Minibinder design against a Geomicrobium DUF664 domain-containing protein

Target sequence: MFNPKFHSKEGYDQAIGELVYMLELTRTMTEFELAELTTNELDFLHDQNSNSIGMLLSHMASIEYLHQVMSFEDRMFNEQEEKEWTAALQMGEQGRTEIHSNDLPYYLEKLSKVRQVTYDFLKEQDDQWLYEERHFPDGTPYNYYYLWFHVIEDEISHRGQIKLIRRLIKEKATVN

Starting binder sequence: SEEEKEALDAAQKALEEMMKIIRAEIRELRREKKEIEEEGDDEEAKEKIKEIVKEQDVLQWRLFKLSEAYNRVQDARLLA

Predicted starting complex, target first:
């Protein structure tokens, strides 16, 4: 349900709950773009250098999972996680080879399972957790709030790409 | 334009090759870390592990920046 009156989600600390609201709203808008997409549409590739919608959905799940590992556990992927998620993170040729022939429920469940871990963890944190300062290797300061804004930013960007790919699918269908 | 499409293809290929090389280096560092952990946990081993982790963090940060550039190339491709 779209609700443009921002508020902190019940059961969370104030700033965390506002982040949760933004995560939910962003996902709702993404899901509107995905309605009724078939497996063939999810697999559509404009050319050999393109990413499909299915690849982008897997990518969004992989980005959120990576940020969970980075912020919830202060680490990078281990060997098993890398094997599981590299095709989605990297996309490109490996993504095109490995991510296809899945229906919409497959991708939605993948996104939902990763997101539920986010909700469960954030429910246990206070706002100060968001503002804990860290430094990237080049010395640039950031906090966990920046990491989780980046998860939102990444999804919004890929939703824009999904919109464009849907337009290309429509244009190809009208020529045929 | 054909010149613009060729430029996008070249940029994408270069980015993909750079990310592939960096991921391979991260894998090698992970393998090296595992070998050190299996040999022992004295202070020298702990120091080597700390240096490997720092190097992995640098490489991961570079992957983030390259992924942002890759995303911009994909945007341009879809708008062309």
């Amino acid at each position: 349900m779209f609700n443009p009156k921002f508020h902190s989600k019940e059961g969370y600390d104030q700033a965390i709950g506002e982040l949760v609201y933004m995560l939910e709203l962003t996902r709702t808008m993404t899901e509107f773009e995905l309605a009724e997409l078939t497996t063939n549409e999810l697999d559509f590739l404009h050319d050999q250098n393109s990413n499909s919608i299915g690849m982008l959905l897997s990518h969004m799940a992989s980005i959120e999972y990576l940020h969970q590992v980075m912020s919830f556990e202060d680490r990078m992927f281990n060997e098993q996680e890398e094997k599981e998620w590299t095709a989605a993170l990297q996309m490109g040729e490996q993504g095109r080879t490995e991510i296809h022939s899945n229906d919409l429920p497959y991708y939605l469940e993948k996104l939902s399972k990763v997101r539920q871990v986010t909700y469960d963890f954030l429910k246990e944190q206070d706002d100060q957790w968001l503002y804990e300062e860290r430094h990237f290797p080049d010395g640039t300061p950031y906090n966990y709030y920046y990491l989780w804004f980046h998860v939102i930013e990444d999804e919004i960007s890929h939703r824009g790409q999904i919109k464009l790919i849907r337009r290309l699918i429509k244009e190809k269908a009208t020529v045929n | 334009s054909e010149e613009e499409k060729e430029a996008l293809d070249a940029a994408q290929k270069a980015l993909e090759e750079m990310m592939k090389i960096i991921r391979a280096e991260i894998r090698e560092l992970r393998r090296e870390k595992k070998e050190i952990e299996e040999e022992g946990d004295d202070e020298e081993a702990k120091e080597k592990i700390k240096e490997i982790v720092k190097e992995q963090d640098v490489l991961q940060w570079r992957l983030f920046k390259l992924s942002e550039a890759y995303n911009r190339v994909q945007d341009a491709r879809l708008l062309a």

All structures and outcomes here were predicted computationally, and none has been tested by experiment.

The first design made D57N in the binder's second helix, where D57 only grazed target M76 and P137. The mutation was predicted to leave binding essentially unchanged. N57 grazed the same residues, suggesting that the charge mattered little. The starting design remained the running best.

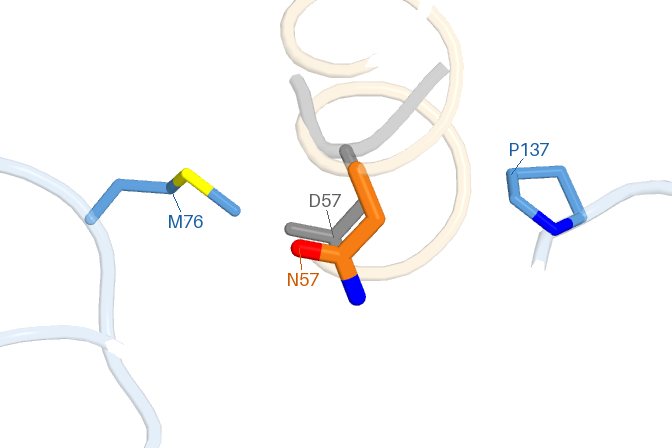
D57N beside target M76 and P137, with the old side chain in gray, the new one in orange and target residues in blue. The close-ups each come from a single predicted structure, whose polar contacts are dashed; the text follows the consensus of the predictions, so the two can differ.

R77N replaced an arginine near the end of the second helix that formed a salt bridge with target D47 and lay against target N49. It was predicted to destabilize the complex and was dropped. The short, neutral N77 made no lasting contact, and binder Y70 and N71 lost hydrogen bonds to target N51 and S157. Arginine's reach and charge probably helped secure this end.

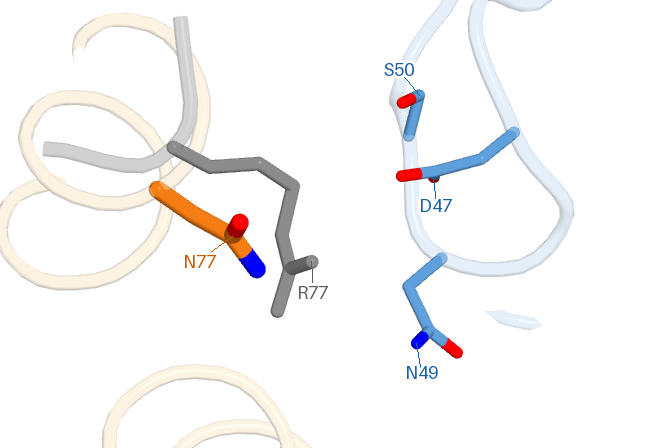
R77N with target D47, N49 and S50.

Next came E16N+R23W+R30K+Q60I. In the first helix, E16 brushed target G92, R23 hydrogen-bonded to target Q90, and R30 lay against target N78 and E79 while pairing with target E82. In the second, Q60 rested on target M76. The calculation strongly disfavored the set, which was discarded. The binder could not be placed reliably, so no contacts were available to explain the result.

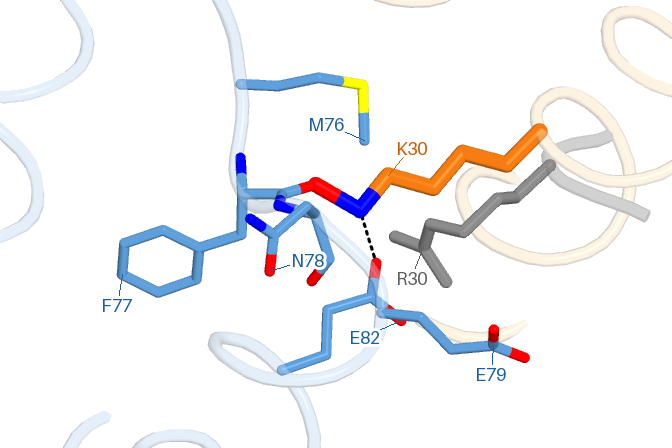
R30K with target M76, F77, N78, E79 and E82.

R23Q changed only the arginine that packed against and hydrogen-bonded to target Q90. This was predicted to improve binding, and the design became the running best. Q23 kept a hydrogen bond to Q90, while binder D57 settled against target M76 and binder Q60 bonded to the backbone of target F77. The smaller, neutral side chain may have let the neighboring helix sit closer.

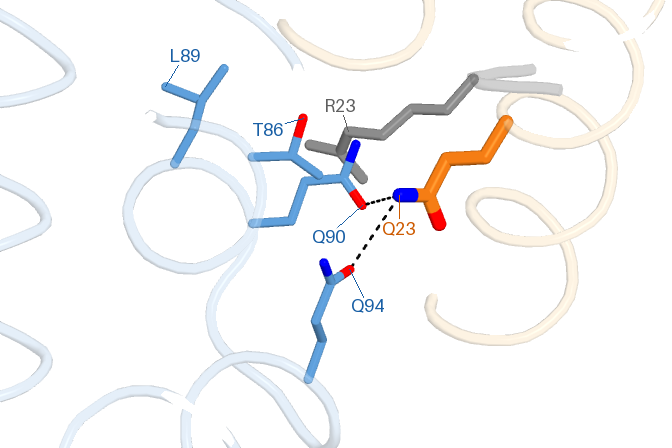
R23Q with target T86, L89, Q90 and Q94.

K34R altered a first-helix lysine that hardly reached target E79. The calculation was indifferent, and the mutation was not kept. R34 did form a salt bridge with E79, but ion pairs at the edge of an interface compete with water and often add little.

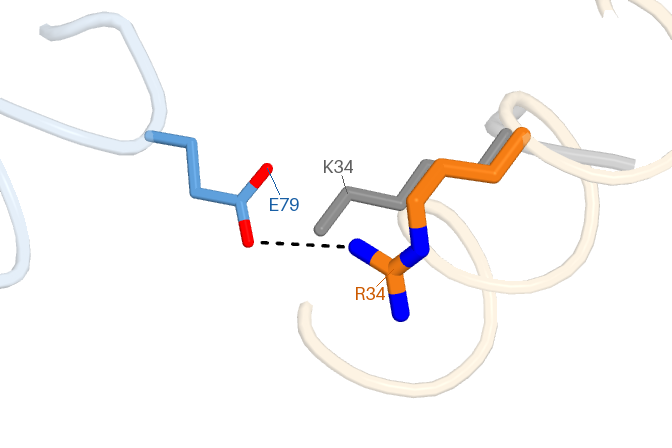
K34R beside target E79.

R30Y replaced an arginine that bonded to the backbone of target N78, lay against target E79 and formed a salt bridge with target E82. Predicted stability stayed about level, so R30 was retained. Y30 packed along all three and hydrogen-bonded to the backbone of target F77 and N78, apparently making up for the lost ion pair.

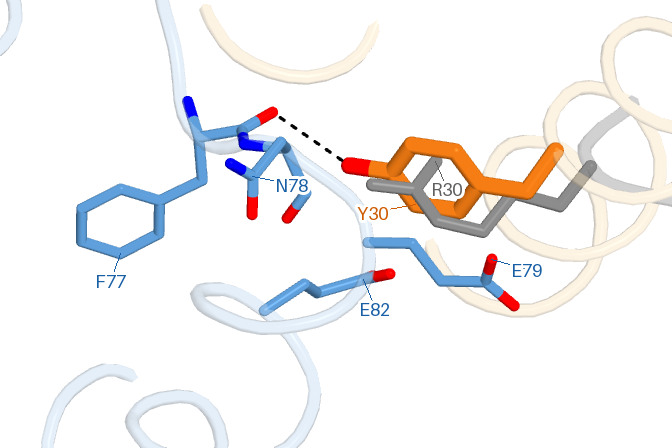
R30Y with target F77, N78, E79 and E82.

Q60E+E68D+Y70R+L78A changed the second helix. Q60 contacted target M76, F77 and E82, and E68 skimmed target H150. Y70 hydrogen-bonded to target N51 and the G92 backbone and packed on target M91, while L78 rested on target Q161 and L164. The combination was predicted to destabilize the complex severely and was set aside. E60 put a negative charge near target E82, D68 and A78 lost contact, and R70 kept only a bond to the backbone of target Q90. Repulsion and lost packing could both have contributed.

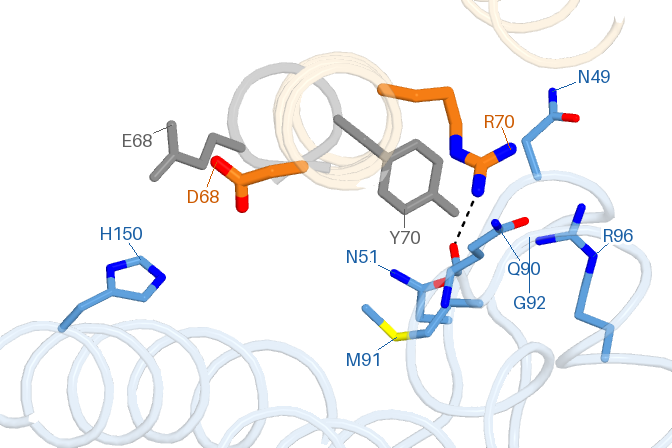
Y70R and E68D with target N49, N51, Q90, M91, G92, R96 and H150.

I26V shortened a first-helix residue in marginal contact with target E82. No appreciable change in binding was predicted, and I26 stayed. V26 was equally marginal, so the missing methyl group probably did little at the interface.

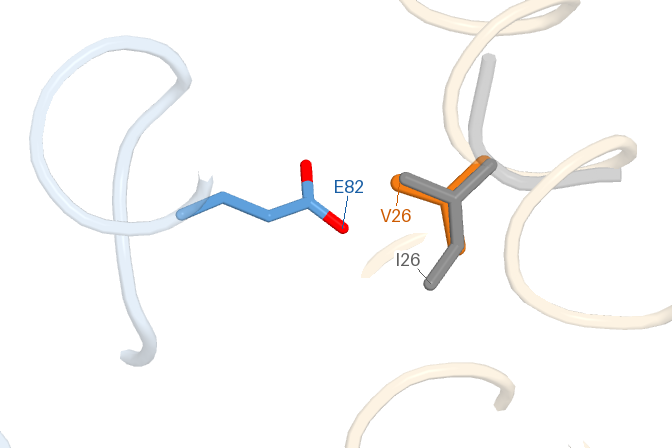
I26V beside target E82.

R30F returned to the arginine lying along target N78, E79 and E82. The calculation favored this design, making it the running best. F30 packed against all three, and binder R27 took over the salt bridge with E82. A flat ring seemed to suit this surface when another residue supplied the charge. Tyrosine had packed similarly without recruiting R27, which may explain the difference.

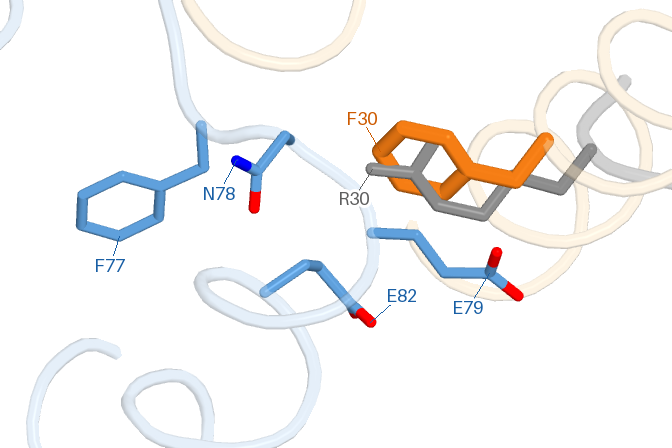
R30F with target F77, N78, E79 and E82.

In K5R+K34T+D57M+W61S, the original K5 brushed target D47, K34 now paired with target E79, D57 lay on target M76, and W61 covered target F136 and P137. The set was predicted to impair binding greatly and was not carried forward. R5 gained a salt bridge to target D47 and M57 reached target P137, but T34 and S61 made no stable contact. Removing tryptophan from a hydrophobic patch was a likely cost, though it was not tested alone.

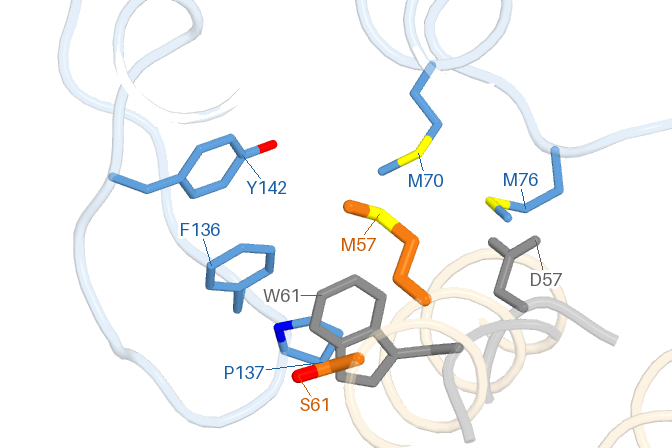
D57M and W61S with target M70, M76, F136, P137 and Y142.

L63A trimmed a second-helix leucine that leaned on target Q90. The calculation rated it about even with the running best, which stood. A63 scarcely reached Q90, and binder R27 lost its salt bridge while binder E16 gained one with target R96. The leucine's packing appeared dispensable.

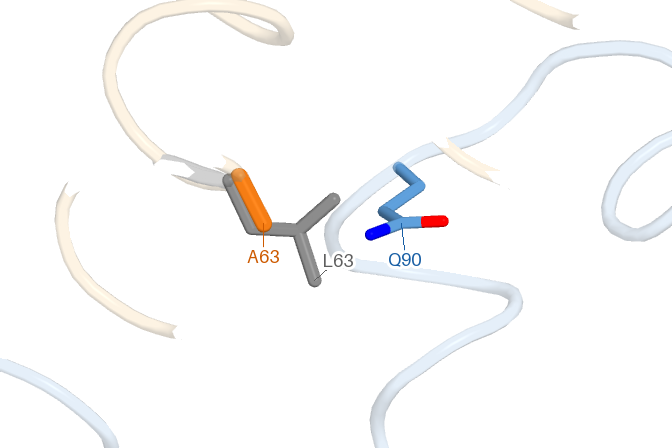
L63A beside target Q90.

Q56R changed a second-helix residue with no persistent target contact. It was predicted neither to stabilize nor to destabilize the complex, and was left out. R56 only skimmed target F77, probably too lightly to matter.

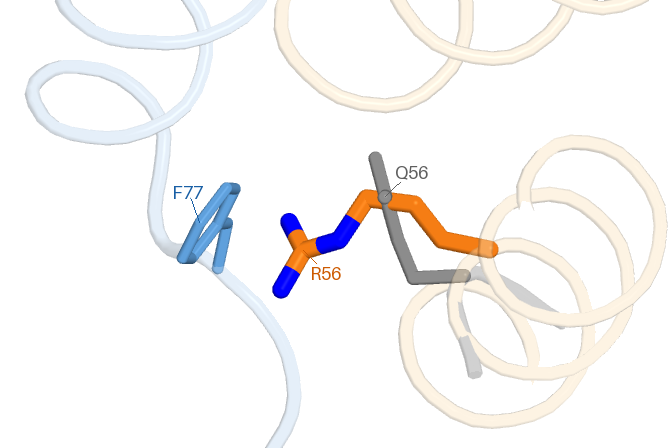
Q56R beside target F77.

E16W+Q23R+E68M+L78A followed. E16 lightly touched target G92 and E93, Q23 now only brushed target Q90 and its neighbors, E68 grazed target H150, and L78 packed on target Q161 and L164. This design was heavily disfavored by the calculation and was abandoned. W16 spread over target Q90, M91 and G92, R23 bonded to target Q90, and M68 packed on target H150, while A78 nearly lost contact. The added packing may not have offset shrinking L78 and undoing R23Q, but the effects could not be separated.

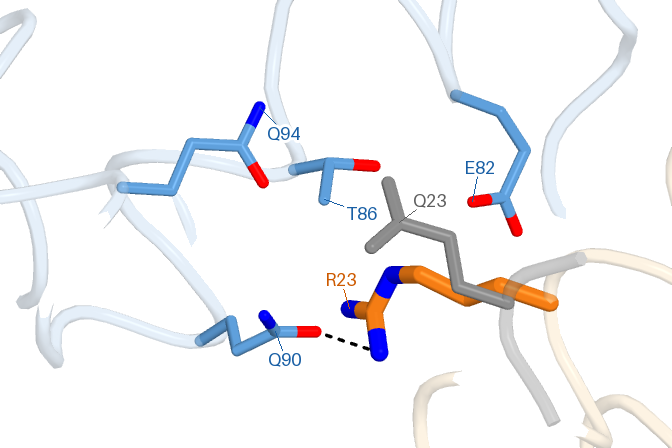
Q23R with target E82, T86, Q90 and Q94.

F30L+F64H+Y70F+L78M altered F30 on target N78, E79 and E82, F64 on target L66, H67 and H150, Y70 on target N51, M91 and G92, and L78 on target Q161 and L164. Together they were predicted to destabilize the complex markedly, and none was kept. M78 added target I165, but L30 held only target E79, H64 made just glancing contacts, and F70, lacking the hydroxyl, lost its hydrogen bonds. Weaker contacts at the aromatic positions plausibly outweighed the gain.

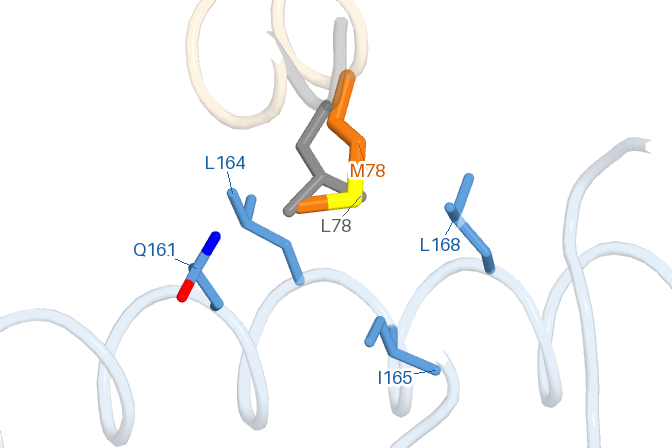
L78M with target Q161, L164, I165 and L168.

A24G changed a first-helix alanine that did not engage the target. Predicted binding held roughly steady, and A24 was retained. G24 also made no contact, though binder Q23 gained a hydrogen bond to target Q94. Glycine tends to loosen helices, but no such cost was evident.

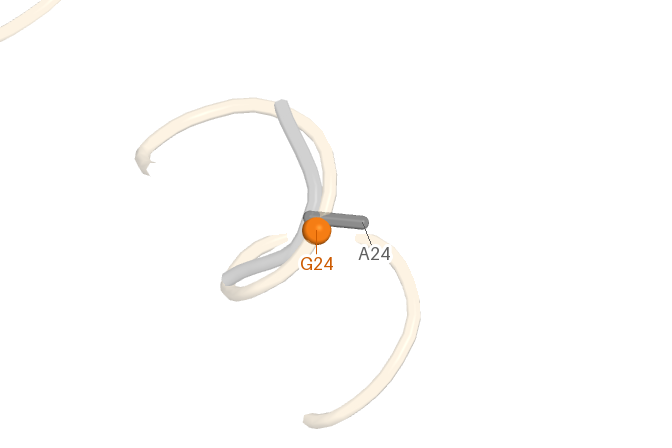
A24G, with no target residue close enough to be drawn.

Q12L+F30I+S67N+L78F involved both helices. Q12 hydrogen-bonded to the backbone of target N49, F30 covered target N78, E79 and E82, S67 had no regular partner, and L78 sat on target Q161 and L164. A large impairment of binding was predicted, so the running best stayed. N67 bonded to the backbone of target L89, and F78 extended to target I165 and L168. However, L12 lost contact, I30 held only target E79, and binder R27 lost its salt bridge. Branched side chains may cover the surface opposite position 30 less well than a ring, though other mutations accompanied both leucine and isoleucine.

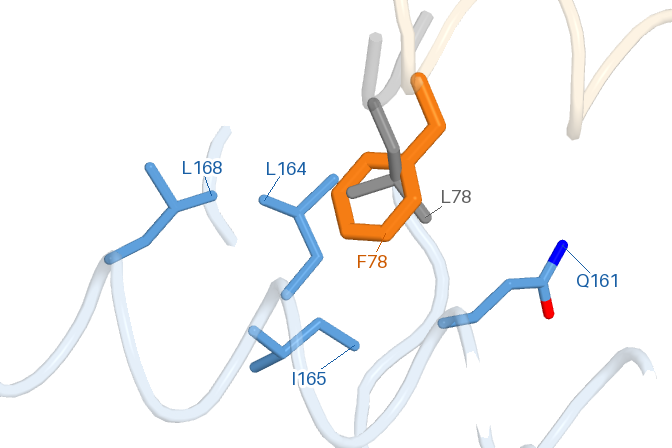
L78F with target Q161, L164, I165 and L168.

K34Q neutralized the lysine paired with target E79. The calculation showed no real preference, and K34 remained. Q34 barely reached E79, again suggesting that this salt bridge was worth little.

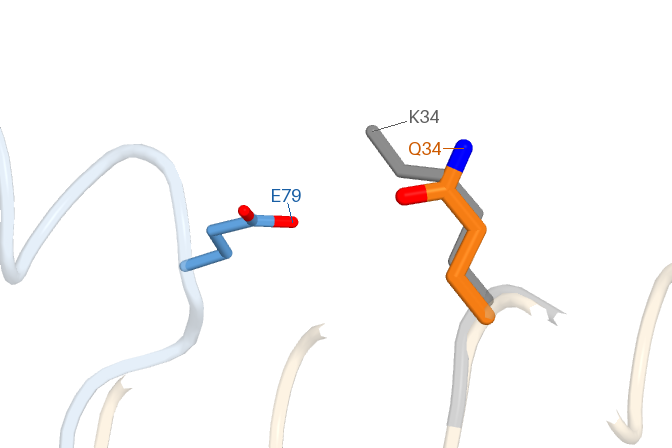
K34Q beside target E79.

In K13Q+E16Q+N71D+D75H, K13 had no lasting target contact, E16 grazed target G92 and E93, and N71 and D75 each hydrogen-bonded to target Q161. The set was predicted to stabilize the complex and became the running best. Q13 and Q16 engaged the target no more than before. D71 bonded to target H158 as well as Q161, despite the like charge of nearby target D154, and H75 packed on Q161. Binder K20 and K65 gained salt bridges with target E93 and D138, while binder D9 and Q12 lost hydrogen bonds to target N49. The new bond to H158 may have helped, but no mutation was isolated.

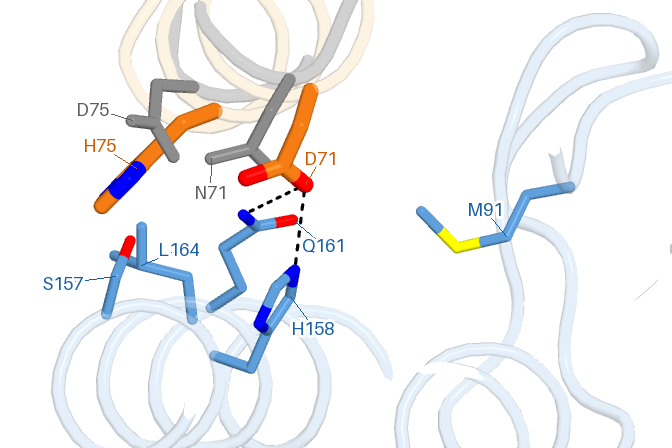
N71D and D75H with target M91, S157, H158, Q161 and L164.

The best design overall carried K13Q+E16Q+R23Q+R30F+N71D+D75H. It had a confidently modelled interface and was predicted to bind far better than the starting design.

Final binder sequence: SEEEKEALDAAQQALQEMMKIIQAEIRELFREKKEIEEEGDDEEAKEKIKEIVKEQDVLQWRLFKLSEAYDRVQHARLLA

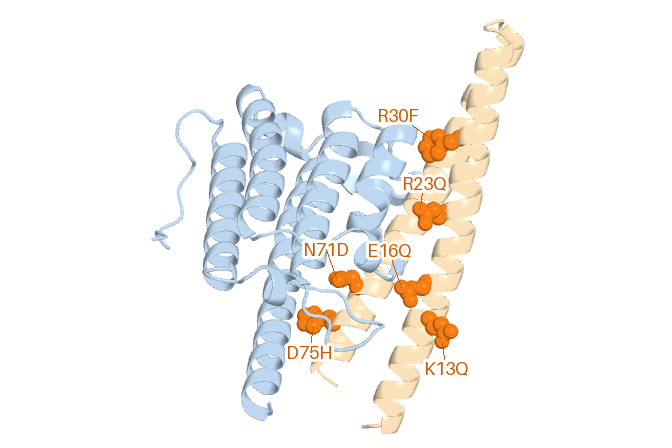
The final complex, with the target in pale blue, the binder in pale orange and side chains that differ from the start as orange spheres.

For this target, the predictions favored a binder whose second helix carried most of the interface. Single mutations supported arginine at binder position 77 to reach target D47 and, in the first helix, glutamine over arginine at 23 and phenylalanine at 30 against target N78, E79 and E82, with binder R27 supplying the charge.

Evidence from combined mutations was less direct. It favored keeping binder W61 on target F136 and P137, F64 on target I63 and L66, Y70 with its hydroxyl near target N51 and G92, and L78 against target Q161 and L164. Binder D71 and H75, near target H158 and Q161, were favored as part of a set. The individual changes tried at binder positions 24, 26, 34, 56, 57 and 63 made little predicted difference.

The calculations argued against replacing R77 with a short, neutral residue and, more tentatively, against shrinking the aromatic residues or L78 or placing an acid at binder position 60 beside target E82. Extra contacts alone did not reliably improve predicted binding.